The target is the MADF domain-containing protein from Acanthoscelides obtectus.

Target sequence: MEHLDVELFIDAIEKRPSLWDSSSGDYKNRQLKRDDWNEVCEIVIQKFGEKDEKERQEIGREVQLKWKSLRDAYVRTIRQSKGKKSGASAKAVKTYIYAKQLGF

Starting minibinder sequence: SEERYKLAKELMYEIDERIDYLEERFKDNKRARIQFRIARMFLRSWRNELSNEEDLSEEELEEKVDLFFEFAAGLFAVFEKFEEEEEQ

In silico complex, binder last:
């Protein structure tokens, strides 16, 4: 999947909560997810609608894998940062939480 | 309880403001822009999860609040990482 505009891709996904928002009822709707993925492909893949069914299915799989890759990279960054001794900000968040809870 | 839930909602606003600041500060950094957009998407999802408190048992709410605090701690560590990179 060459020449994918990652920022356009993320924008298209963000506008379609079924693809990312686990708190939305749309997230559990399999048909809506399929339709939303097709819309994302129409936006980011040139002439997607002119491709045959086999090509569209393969591209759809690759597009979904790209999103999984971006999401997994983000999750790894969060996990690595949480596991590091980066105590100042993490400690500050916990201190803020405890101070507010205790009324300080 | 209600006190921890209120604190979580206040922290969501503070994270949102911090993301606004960092997006502007790192607007010329494509990797930072991508990271902060994804962070804002997940923050919005957390806000929606916790806005449905009346549909959750007390135990379910406590669990979600705990998970949110873990997410927030990791996110602030990510913010520090980008600020450290700028120093170099």
């Amino acid at each position: 999947m060459e020449h994918l505009d990652v920022e356009l891709f993320i924008d298209a996904i963000e506008k379609r909560p079924s693809l990312w928002d686990s708190s939305s009822g749309d997230y559990k709707n399999r048909q809506l997810k399929r339709d939303d993925w097709n819309e994302v492909c129409e936006i980011v893949i040139q002439k997607f609608g002119e491709k045959d069914e086999k090509e569209r299915q393969e591209i759809g799989r690759e597009v979904q894998l790209k999103w999984k890759s971006l999401r997994d990279a983000y999750v790894r960054t969060i996990r690595q940062s949480k596991g590091k001794k980066s105590g100042a900000s993490a400690k500050a968040v916990k201190t803020y939480i405890y101070a507010k809870q205790l009324g300080f | 309880s209600e006190e921890r839930y209120k604190l979580a909602k206040e922290l969501m606003y503070e994270i949102d403001e911090r993301i606004d600041y960092l997006e502007e500060r790192f607007k010329d950094n494509k990797r930072a822009r991508i990271q902060f957009r994804i962070a804002r998407m997940f923050l919005r999802s957390w806000r929606n999860e916790l806005s449905n408190e009346e549909d959750l048992s007390e135990e379910e709410l406590e669990e979600k609040v705990d998970l949110f605090f873990e997410f927030a701690a990791g996110l602030f560590a990510v913010f520090e990482k980008f600020e450290e990179e700028e120093e170099q």

All structures and outcomes here are computed predictions, and none has been tested at the bench.

The first design makes S45N in binder helix 2. The starting sequence, our initial reference, has no reliable placement on the target, so S45 has no assignable contacts. As far as binding the target goes, S45N is predicted to be neutral. The variant cannot be placed either, which leaves nothing structural to interpret, and serine stays.

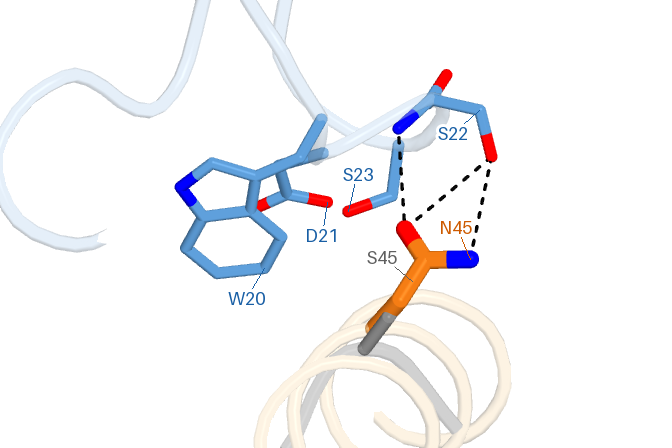
S45N near target W20, D21, S22 and S23, with the old side chain in gray, the new one in orange and target residues in blue. In every panel, a dashed line is a polar contact in that particular model; the description keeps to bonds found in a majority of the models.

D55K reverses a charge in a binder loop, again with no known contacts. The D55K variant is modelled as no different from the reference in binding. Its position on the target remains unresolved, and the substitution is dropped.

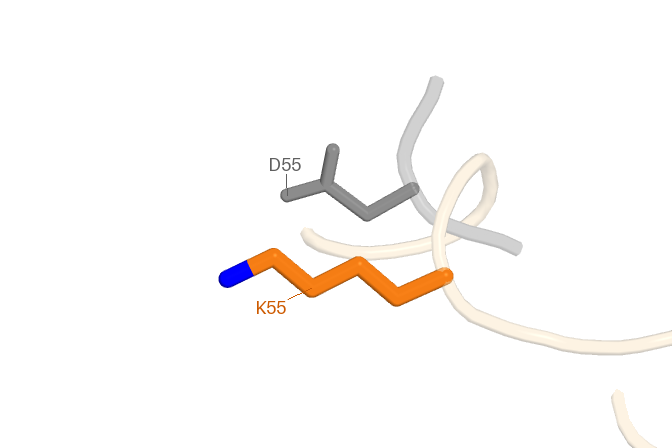
D55K, with no target residue near enough to draw.

K81M replaces a lysine in binder helix 3, whose partners are likewise unknown. The prediction for K81M: likely a better binder than the reference. The binder now adopts a defined pose, with M81 just grazing target T77 and S81. An uncharged side chain may sit more comfortably beside that target helix, though such light contact hardly explains the gain. This becomes the reference.

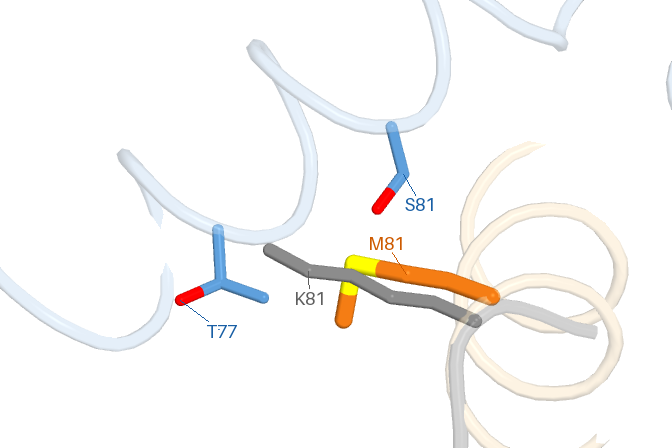
K81M beside target T77 and S81.

N52R alters a binder loop residue that has no consistent target contact. For binding, N52R is predicted to be detrimental. R52 hydrogen bonds to the backbone of target S23, but an exposed bond may not repay the cost of pinning down a long, flexible side chain. N52 stays.

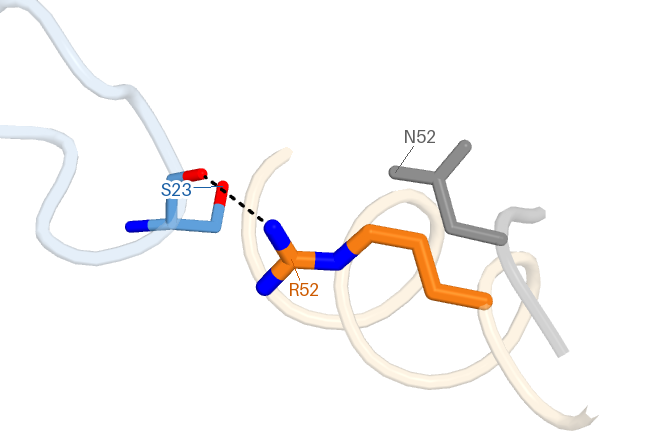
N52R beside target S23.

R44W+F76M changes two helices. Binder R44, in helix 2, lies against target E14 and W20 and forms a salt bridge with that glutamate, while F76, in helix 3, rests on target V93. The variant is predicted to be a much weaker binder than the reference. It has no dependable pose and is discarded. Losing the charge pair, adding a bulky ring or giving up the phenylalanine's packing could each be responsible.

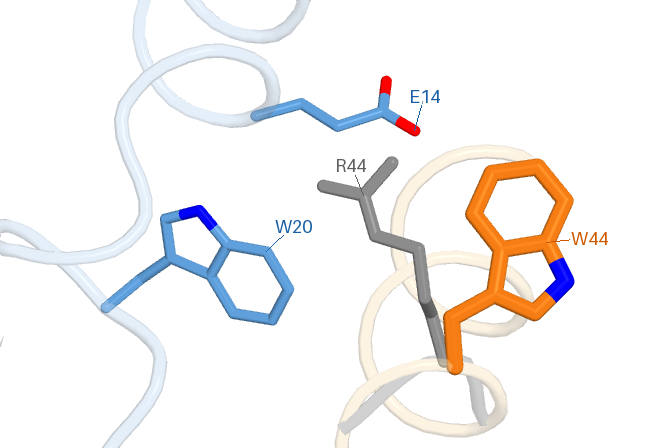
R44W with target E14 and W20, the variant overlaid on the earlier design's pose.

L7E+L11I replaces two leucines in binder helix 1, where L7 contacts target I97 and L11 contacts target Y96. The computed verdict: likely a poorer binder than the reference. No clear docking arrangement survives. Glutamate is an awkward partner for a nonpolar patch, and branched isoleucine may fit differently from leucine, but their effects cannot be separated here. Both leucines stay.

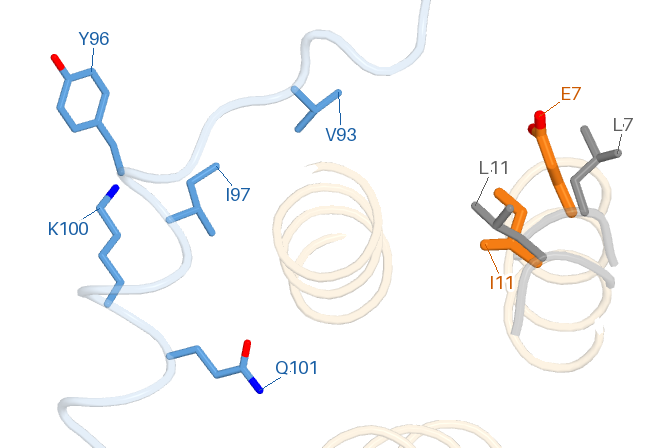
L7E+L11I with target V93, Y96, I97, K100 and Q101.

R44K+F69K pairs a change at binder R44, the partner of target E14 and W20, with one at F69 in helix 3, which has no persistent contact in this reference. As far as binding goes, the pair is expected to be detrimental. Neither lysine engages the target steadily, and the contacts of binder Q35 with target Y74 and binder V78 with target T77 disappear. Positive charge alone apparently does not reproduce arginine's interactions, though F69K could also be disturbing the binder's fold. Neither substitution is kept.

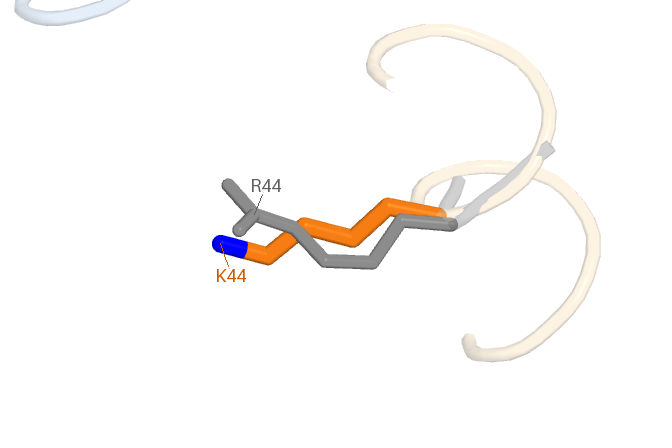
R44K, with the old binder overlaid on the new pose and no target residue near enough to draw.

R37K+M41I falls within helix 2. Binder R37 lies against target I10 and D11 and forms salt bridges with D11 and E14, while binder M41 meets target E14, W20 and W67. This variant is modelled as a stronger binder than the reference. K37 keeps its I10 and D11 interactions, gives up the E14 bridge and reaches target E7, and I41 retains methionine's partners. Binder R33, N48 and F71 pick up packing against target E7, D21 and I78 respectively, while binder S45 loses a hydrogen bond to target D21 and E49 leaves target S23. The stiffer isoleucine may seat well against the tryptophans, or lysine may better suit the acidic patch. Both substitutions carry forward.

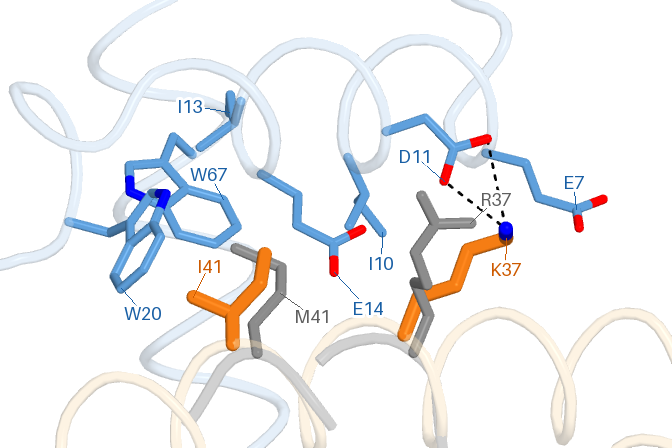
R37K+M41I among target E7, I10, D11, E14, W20 and W67.

In I34V+E80R, binder I34 in helix 2 starts out touching target V6, and E80 in helix 3 hydrogen bonds to target S89. The prediction for this pair: likely on par with the reference. V34 still reaches V6, R80 finds no stable partner, and binder F71 and V78 lose their contacts with target I78 and T77 respectively. Those interactions may be dispensable, unless the substitutions offset each other. The reference is unchanged.

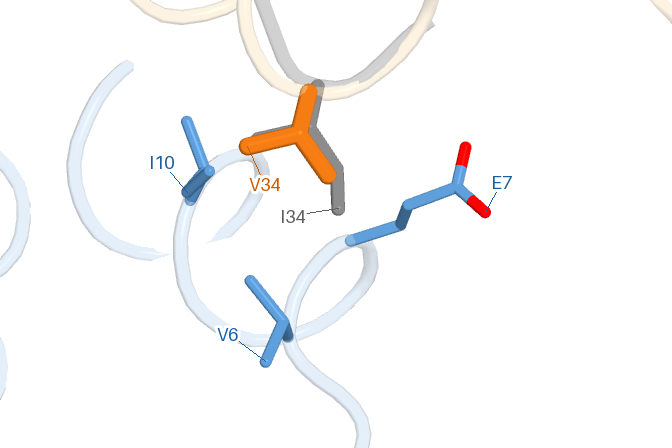
I34V with target V6, E7 and I10.

N48Y replaces a helix 2 asparagine that both touches and hydrogen bonds to target D21. In terms of binding, N48Y is predicted to be strongly detrimental. The binder can no longer be placed reliably. A large ring probably cannot fit where the compact amide meets this target loop, so N48 stays.

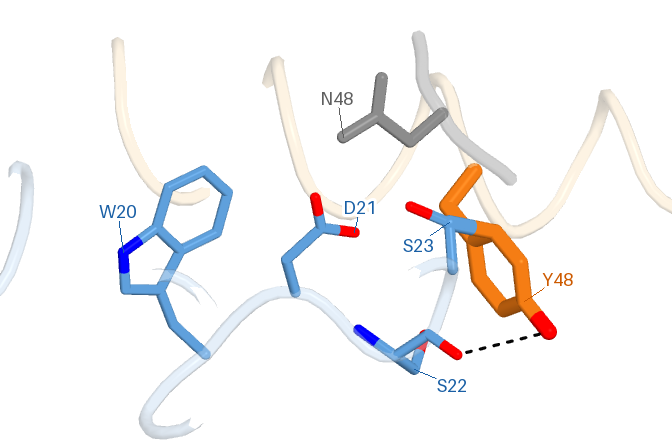
N48Y with target W20, D21, S22 and S23.

A77I enlarges a helix 3 alanine that sits against target S81. The A77I variant is computed to be a weaker binder than the reference. I77 touches target K85 as well as S81, but its branched bulk may hinder the close approach of the helices. Alanine is retained.

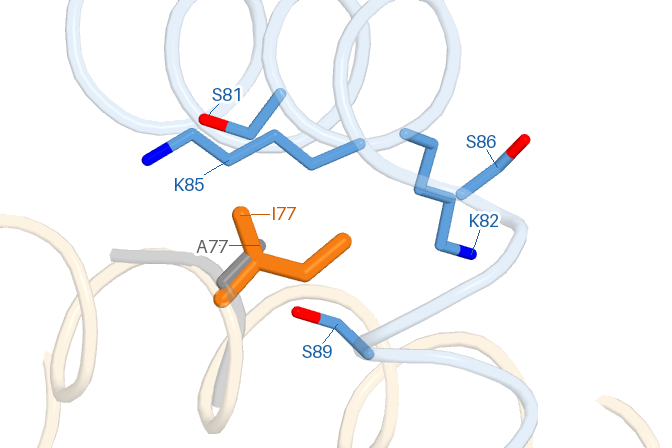
A77I with target S81, K82, K85, S86 and S89.

V78L lengthens the neighbouring binder residue, which contacts target T77 and I78. The modelled result: likely a better binder than the reference. L78 rests on target I78, binder M81 now packs against target T77, and binder F71 lets go of I78. Leucine's reach and greater preference for helices may help helix 3 settle on this surface. This design becomes the reference.

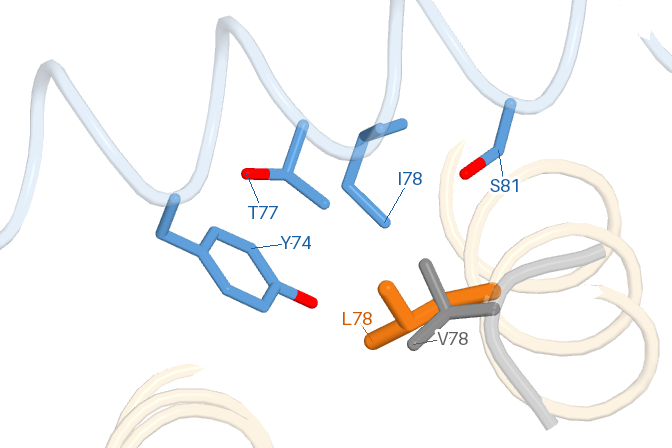
V78L with target Y74, T77, I78 and S81.

I41W changes the helix 2 isoleucine lodged against target E14, W20 and W67. As far as binding goes, I41W is predicted to be severely detrimental. No trustworthy pose emerges, which suggests there is too little room for an indole beside the target's own tryptophans. I41 stays.

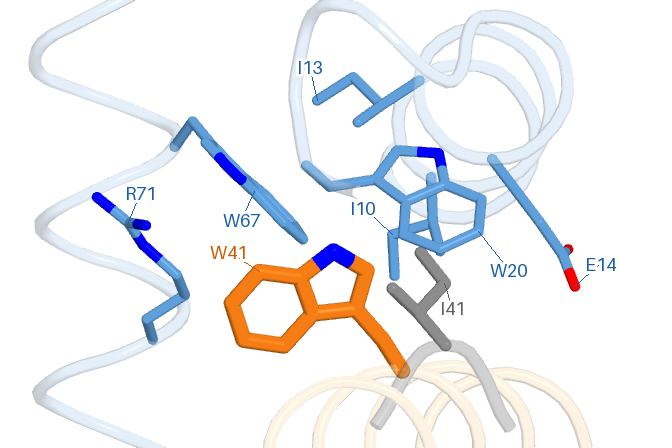
I41W with target I10, I13, E14, W20, W67 and R71.

A77E puts a charge at binder A77, now in contact with target S81 and K82. The A77E variant is expected to bind more weakly than the reference. E77 touches K82 and hydrogen bonds to its backbone, and binder E49 gains a bond to target S22, but the S81 contact goes, as does that of binder L78 with target I78. Together with A77I, this suggests the position needs a small side chain. The substitution is dropped.

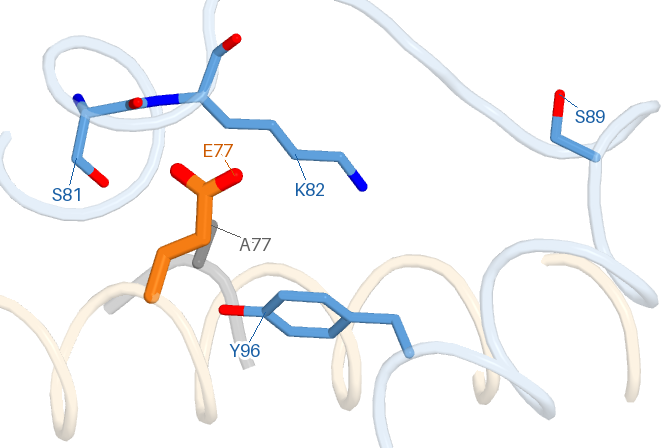
A77E with target S81, K82, S89 and Y96.

I41A shortens the binder side chain facing target E14, W20 and W67. The prediction for I41A: likely a far poorer binder than the reference. The complex loses its defined arrangement, plausibly because alanine leaves a hydrophobic hollow unfilled. Methionine and isoleucine both support a pose while tryptophan and alanine do not, which points to a preference for medium size. Isoleucine remains.

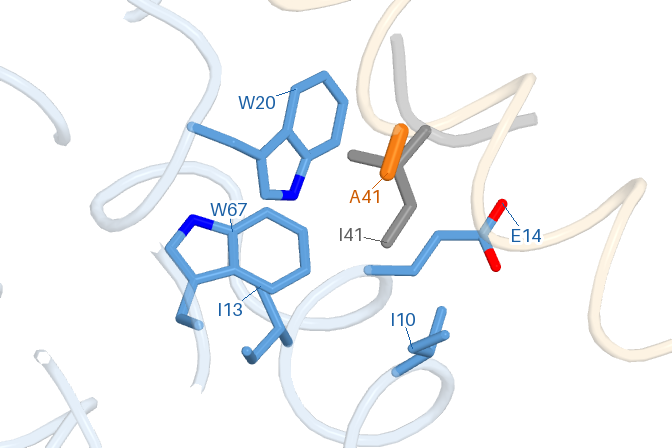
I41A with target I10, I13, E14, W20 and W67.

F69L replaces a helix 3 phenylalanine that, in the current reference, leans on target I97. For binding, F69L is modelled as detrimental. L69 still meets I97 and binder E70 gains a salt bridge with target K82, but binder M81 slips off target T77. The ring may help position helix 3, a reading also compatible with the earlier design containing F69K. F69 stays.

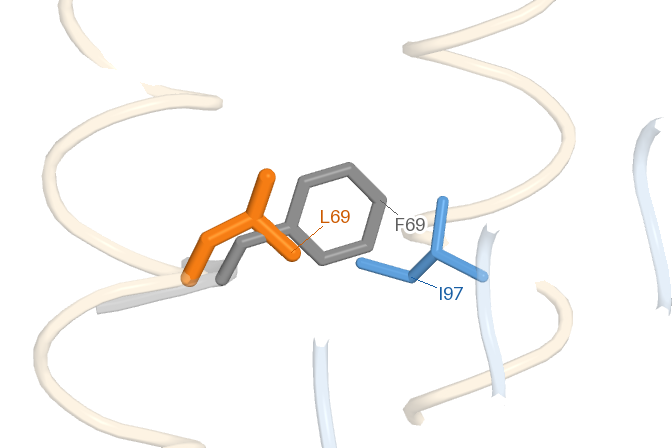
F69L beside target I97.

S45N+A73E changes binder S45 in helix 2, now touching target W20, and A73 in helix 3, which touches target V93. This variant is predicted to be a stronger binder than the reference. N45 keeps W20 and hydrogen bonds to target S22, while E73 only brushes target K82, V93 and K94. Binder E49 also gains hydrogen bonds to S22 and the backbone of target S23, and lies against the latter. The richer polar network is a plausible cause, but S45N alone was neutral in the undocked starting design, so neither substitution can take sole credit. Both carry forward.

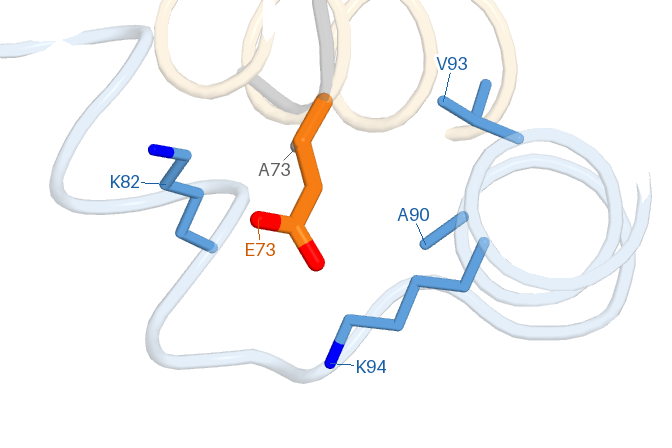
A73E with target K82, A90, V93 and K94.

K30R swaps one basic residue for another in helix 2, where K30 only skims target E7. The computed outcome: likely on par with the reference. R30 makes similarly faint contact with target V6 and E7, so the position seems too peripheral for this swap to matter. Lysine stays.

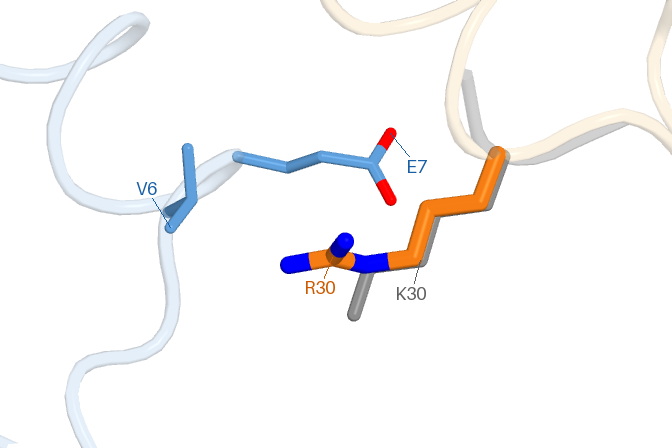
K30R beside target V6 and E7.

The best design overall is R37K+M41I+S45N+A73E+V78L+K81M, which has a well-defined modelled interface and is predicted to bind far better than the start.

Final sequence: SEERYKLAKELMYEIDERIDYLEERFKDNKRARIQFKIARIFLRNWRNELSNEEDLSEEELEEKVDLFFEFAEGLFALFEMFEEEEEQ

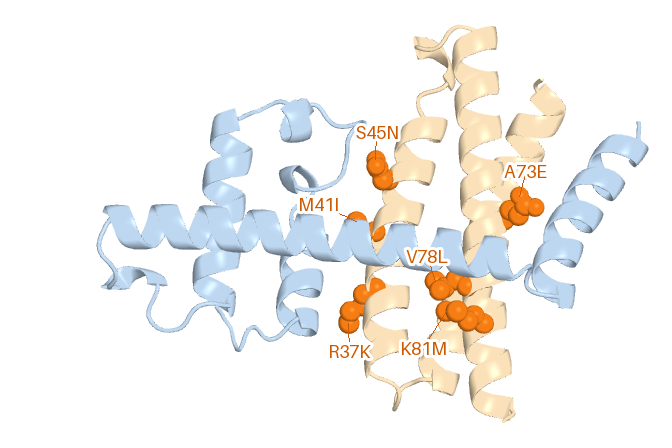
The whole final complex, with the target in pale blue, the binder in pale orange and side chains that differ from the start as orange spheres.

For this target, the predictions favor an interface built around binder helix 2. Position 41 wants a medium-sized hydrophobic side chain beside target W20. Around it, basic residues at 33, 37 and 44 pair with target E7, D11 and E14 respectively, with arginine the safest choice at 44. Nonpolar binder I34, I38, A39 and F42 cover target V6, I10, L70 and Y74, while polar N45, N48 and E49 supply hydrogen bonds to the target loop from D21 to S23.

On helix 3, the predictions favor phenylalanine at 69 against target I97, a small residue at 77 against target S81 and K82, and leucine at 78 and methionine at 81 over the patch formed by target T77 and I78. Binder F76 covers target V93, and L7 and L11 on helix 1 meet target I97 and Y96. These look worth keeping hydrophobic, although they were only changed in pairs of substitutions.

The things to avoid are a very large or very small residue at binder position 41, a bulky ring at 48, arginine at 52 and extra volume at 77. A new hydrogen bond or salt bridge is not enough reason to keep a substitution, since several designs gain one and are still predicted to bind more weakly.